Side chains at the interface of a minibinder and a sugar epimerase

The target was dTDP-4-dehydrorhamnose 3,5-epimerase, a member of an enzyme family that bacteria use to make nucleotide-linked deoxy sugars.

Target sequence: MALPELESGRLPCGSMRIEETAVPDAYRIMPKLLTDPRGSFHESYRYDLLAAETGHAFVPRQVNYSASSRNTVRGLHGVTIPPGQAKLVSCVRGALLDVVVDVRVGSPTFGEHVTTILDAREGRAMFVAEGLAHGFVALTDDTCISYLCSTEYVPGTQLDLRALDPELGIAWARWLTGEPVLSEKDAGAPTVGEAAGLGLLPTYAQCVSLYGRGSEGSRRAA

The starting minibinder, 63 residues long: GSDERIVDDLDELTEEEKQQVREKVAKVEGRDLDDIDLEKEDYEMAVPLPDGTILFVAIPKKN

This is the structural model for those sequences.
Amino acid sequence: MALPELESGRLPCGSMRIEETAVPDAYRIMPKLLTDPRGSFHESYRYDLLAAETGHAFVPRQVNYSASSRNTVRGLHGVTIPPGQAKLVSCVRGALLDVVVDVRVGSPTFGEHVTTILDAREGRAMFVAEGLAHGFVALTDDTCISYLCSTEYVPGTQLDLRALDPELGIAWARWLTGEPVLSEKDAGAPTVGEAAGLGLLPTYAQCVSLYGRGSEGSRRAA
Amino acid sequence: GSDERIVDDLDELTEEEKQQVREKVAKVEGRDLDDIDLEKEDYEMAVPLPDGTILFVAIPKKN
């Protein structure tokens, strides 16, 4: 007799769903919430599921938390290649609008962005591959973000880009409820176009090579 | 902090709340308040209400 819980149209309890975004190599993760009178539980990250659904072998090597007041804008941030850094971004308190910008020179979606609301109640997360830029606006006063990072911090590899660059078309004004608060470093960062002109951005080819798509990753899984 | 409320259906809003959404849209887009028809627009935004609540509206465009 077959196991009924594994039949078509029924998912195991605790299963998450991983959705491809319009920016390649950025994924939305929608967890399955398990609730009872005490509260809730969900899985935010499973190595095998992420690898199977995305082709990315993401192994966290550093975990960071940040706390931000409402209307704080951070980013856009990336890491040069080498080493590159993939991130899994979760909201553990409050809510934020996550923004991923494709800054890989030669990408079919170069300069395009996607946005996702991350909040602690629904537990959605973003997987952001190496070479993509991340930023956000905090929507609540006590917004706390968890970052699982594929590499430890390496001095001199930080890529900072101007989040408020109007050429990106990010609708920050729809989400701000007051004046944006940015660090001087973020406010003074080059635009994506300026960084491209200075040769500061990763190429799409570098990123694909780093991801290992279509080569050794598949053989090692056997 | 602020109280937050998520809304994905216009019918969940009072008329006063709908007016606050129209005012936010007008401000953000530089449009005349009287030209904004809530039934015809997408609403993905944060709207501060007078009582200090922040209304998160996530109603996708119907096209």

The site took in a helical stretch of the target (A173, R174 and W175), the loop after it (L176 and T177), and neighboring strands and loops carrying R70, A95, I117, D119, R121, L139 and T140. The binder faced it with a helix and three strands.

All structures and outcomes here were computed rather than measured, so real binding may differ. Each design added one mutation to the incumbent, the best design up to that point, and was compared with it.

1. The predicted binding call for A46W was a loss. On the binder's second strand, A46 had rested against the target's W175 and made a backbone-to-backbone hydrogen bond with its R174. With tryptophan there, the binder could not be placed reliably. Backbones this close probably left too little room for a large ring, and alanine stayed.

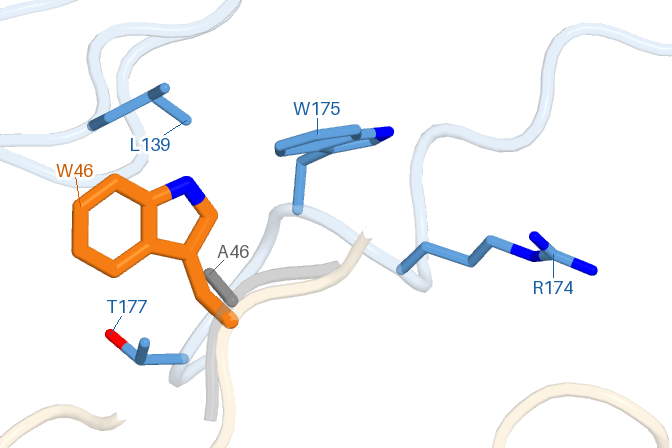
A46W beside target residues L139, R174, W175 and T177, with the old side chain in gray, the new one in orange and the target's residues in blue. Throughout, dashed lines are the polar contacts of just the one model drawn; the text counts only contacts that most of the models share.

2. The F56N mutation compromised predicted affinity for the target. F56, on the binder's third strand, had leaned on the target's L139, and the asparagine variant found no dependable binding position. A small polar amide was presumably a poor partner for leucine, since burying it costs hydrogen bonds to water that leucine cannot replace.

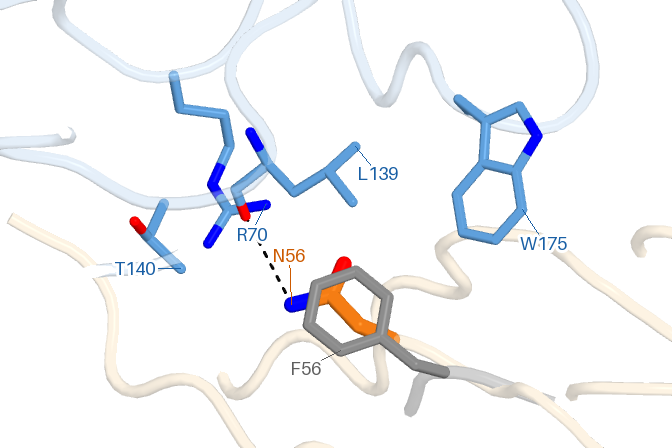
F56N with target residues R70, L139, T140 and W175.

3. The modelled interaction made by the M45E variant lost strength against the incumbent. M45, on the binder's second strand, had lain against the target's R174. Glutamate might seem a natural match for arginine, but the resulting complex was too uncertain to read. Arginine also offers a hydrocarbon stem and a flat face, which methionine may have covered better.

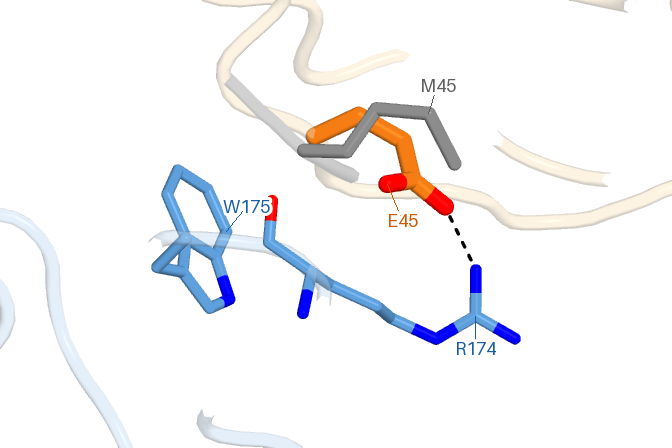
M45E with target residues R174 and W175.

4. For E16K, the computed binding call was essentially no change. Neither side chain kept contact with the target from this position on the binder's helix, which likely explains why reversing the charge mattered so little. Elsewhere, the binder's K24 picked up a hydrogen bond to the backbone of target R174, but the starting design remained the incumbent.

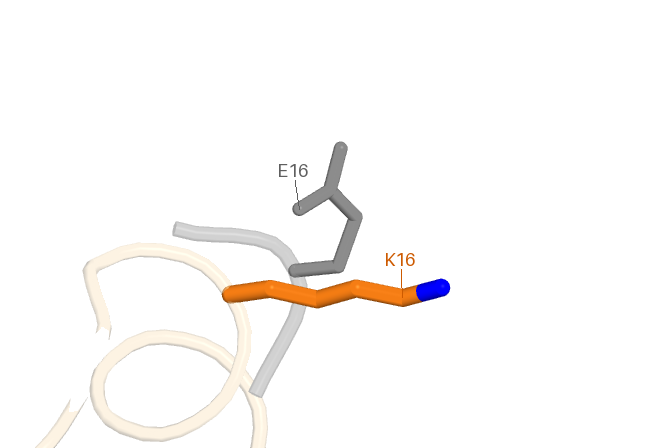
E16K, with no target residue near enough to be drawn.

5. The E4Y mutation greatly boosted predicted affinity. On the binder's first strand, E4 had touched only the target's T140. Tyrosine spread across target residues A95, D119, R121 and T140, hydrogen-bonded to D119 and made a backbone hydrogen bond with R121. A broad ring with a polar tip apparently suited this mixed surface, and unlike a charged glutamate it could donate a hydrogen bond to aspartate. The binder's K24 and D42 also gained hydrogen bonds with target R174, and its F56 reached target A95. This design became the incumbent.

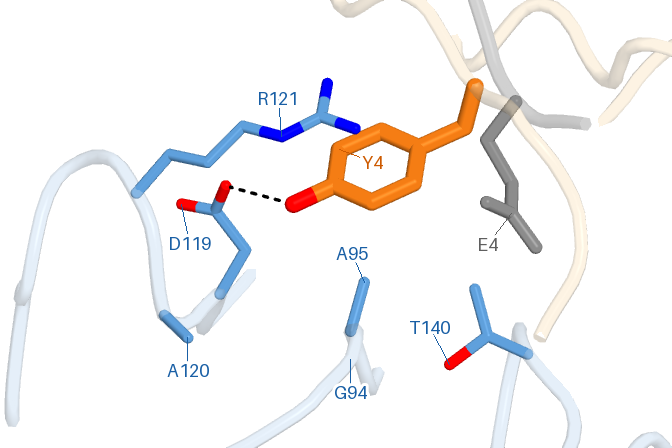
E4Y with target residues G94, A95, D119, A120, R121 and T140.

6. The K24Y variant made a weaker predicted interaction than the incumbent. From the binder's helix, K24 had lain along the target's R174 and hydrogen-bonded to the backbone of R174 and L176. Tyrosine held no lasting contact, and the binder's V28 and D42 lost contacts with the target helix too. New ones did not compensate: binder Y4 bonded to the backbone of target G94, while binder D8 formed a salt bridge with target R124 but approached the target's like-charged E122. Lysine's amine probably suited the carbonyls exposed at the end of the target helix.

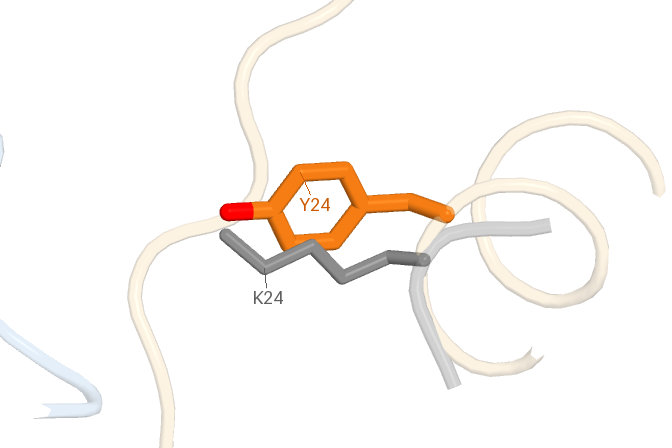
K24Y, with the old binder laid onto the new pose and no target residue near enough to be drawn.

7. The predicted call for E44V was a large loss of binding. On the binder's second strand, E44 had packed against the target's W175 and made a backbone hydrogen bond with it. The valine variant gave no trustworthy arrangement on the target. Valine usually suits strands, so its branching close to the backbone may instead have disturbed the fit against the tryptophan.

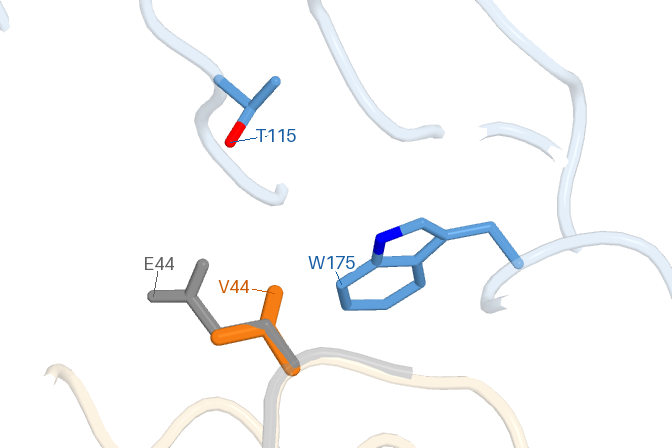
E44V with target residues T115 and W175.

8. The E44N mutation left predicted affinity about where it was. Asparagine kept both the packing and the backbone hydrogen bond with target W175, although binder D42 lost a salt bridge to target R174 and binder F56 parted from target T140. Taken with the valine result, this suggested that position 44 depended on shape or polarity more than on negative charge. Glutamate was retained.

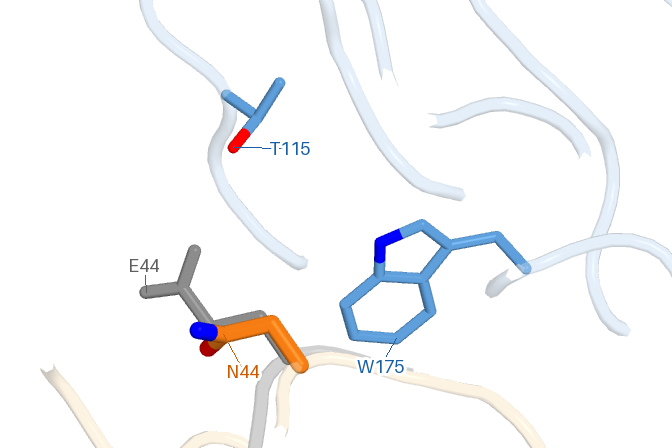
E44N with target residues T115 and W175.

9. The computed interaction of the F56I variant gained a great deal of strength over the incumbent. Phenylalanine had touched the target's A95, L139 and T140, whereas isoleucine settled against its I117 and L139. The binder's Y4 also reached target G94. A compact, strand-favoring hydrophobic residue may have matched this aliphatic patch better than either a flat ring or the earlier asparagine. F56I was carried forward with E4Y.

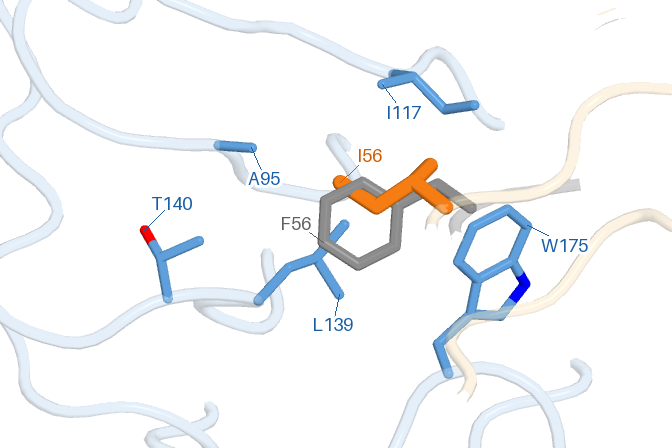
F56I with target residues A95, I117, L139, T140 and W175.

10. The modelled binding call for K24R was no real change, and lysine stayed. Arginine hydrogen-bonded to the target backbone at A173, R174 and L176, though it lacked lysine's packing against R174. Either long, positively charged donor seemed able to serve the end of the target helix.

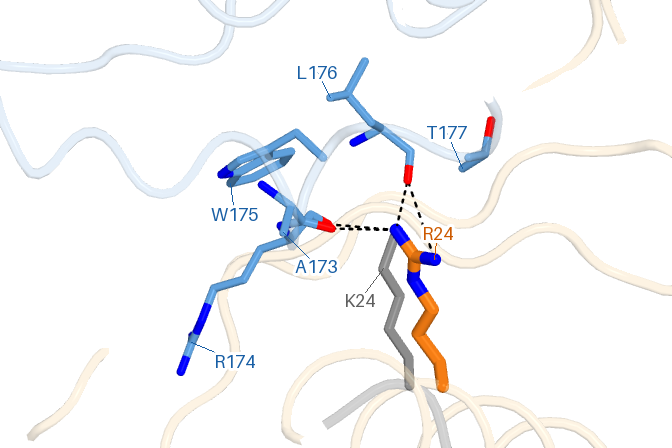
K24R with target residues A173, R174, W175, L176 and T177.

11. The P48R mutation spared predicted affinity without improving it. On the binder's second strand, proline had rested on the target's T177. Arginine kept that contact and also lay against target R70, bringing like charges together. The added packing and the repulsion may have cancelled out, and the incumbent kept its proline.

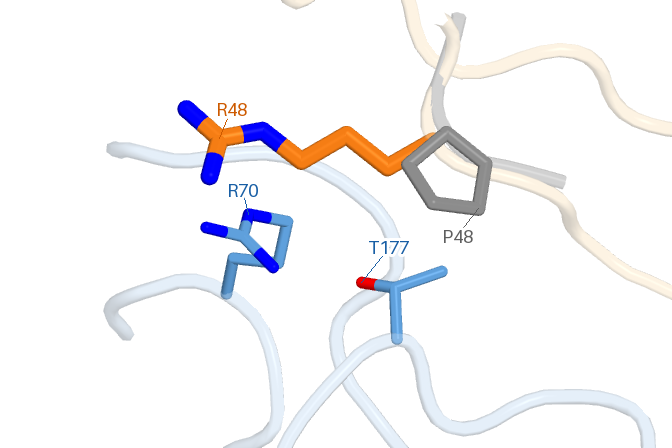
P48R with target residues R70 and T177.

12. The Y43L variant made a stronger predicted interaction than the incumbent. Tyrosine, on the binder's second strand, had made no consistent contact with the target, and leucine only grazed the target's R174. The contacts did not explain the gain, though an effect on the binder's own fold was possible. Y43L joined the incumbent.

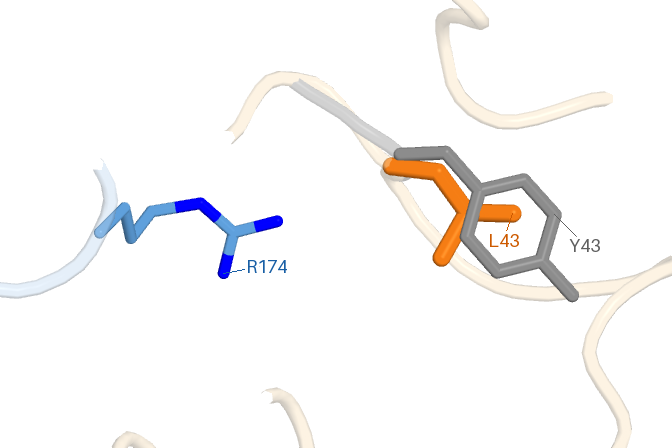
Y43L with target residue R174.

13. For I56V, the predicted binding call was little change. Valine kept the contacts with target I117 and L139, and the binder's G1 added a backbone-to-backbone hydrogen bond with target D141. The patch appeared to accept either branched aliphatic residue, and isoleucine was kept.

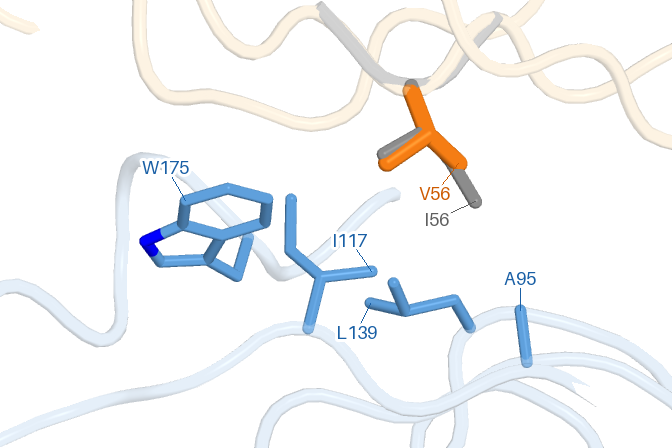
I56V with target residues A95, I117, L139 and W175.

14. The K24I mutation reduced expected affinity and was not kept. Isoleucine made no sustained contact with the target, giving up lysine's packing on target R174 and its hydrogen bonds to the backbone of R174 and L176. Alongside the tyrosine and arginine variants, this pointed to a need for both reach and a positively charged tip.

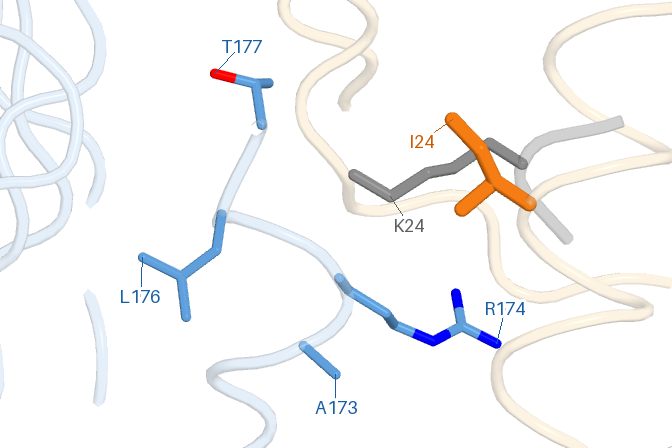
K24I with target residues A173, R174, L176 and T177.

15. The modelled interaction of the A58V variant roughly kept the strength of the incumbent. On the binder's third strand, alanine had just brushed the target's I117, and valine made only glancing contact with that residue and target W175. The extra bulk probably buried too little surface to matter, and alanine stayed.

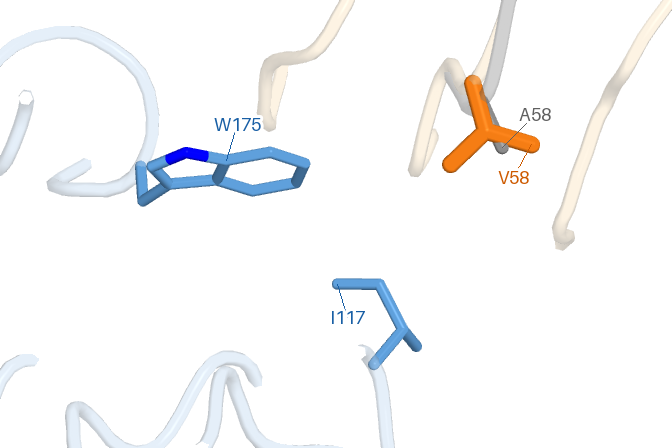
A58V with target residues I117 and W175.

The best design overall was E4Y+Y43L+F56I. It was predicted to bind far better than the start, with a confidently modelled interface.

Its sequence: GSDYRIVDDLDELTEEEKQQVREKVAKVEGRDLDDIDLEKEDLEMAVPLPDGTILIVAIPKKN

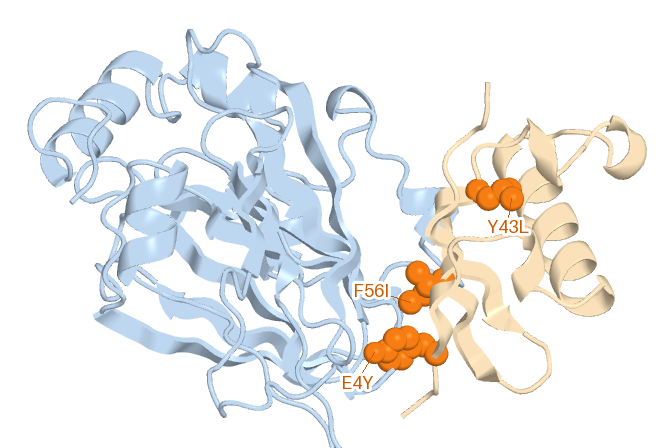
The whole final complex, with the target in pale blue, the binder in pale orange and the side chains that differ from the start as orange spheres.

Against the target's strands and loops, the predictions favored tyrosine at binder position 4, covering the surface around target A95, R121 and T140 and hydrogen-bonding to D119. At binder position 56 they favored isoleucine or valine against target I117 and L139. Phenylalanine did much less well there, and asparagine was poorer than phenylalanine.

At the target's helix, they favored lysine or arginine at binder position 24 to reach the backbone, alanine at 46 where the backbones met, methionine at 45 against target R174, and glutamate or asparagine at 44 against target W175. The binder's V28 packed here too, and its E29 formed a salt bridge with target R174, though neither was varied. Leucine was preferred to tyrosine at binder position 43 for unclear reasons, while 16, 48 and 58 tolerated the mutations tried. The changes the predictions argued against on this side of the binder were a bulky ring at 46, an acid at 45, valine at 44, and tyrosine or isoleucine at 24.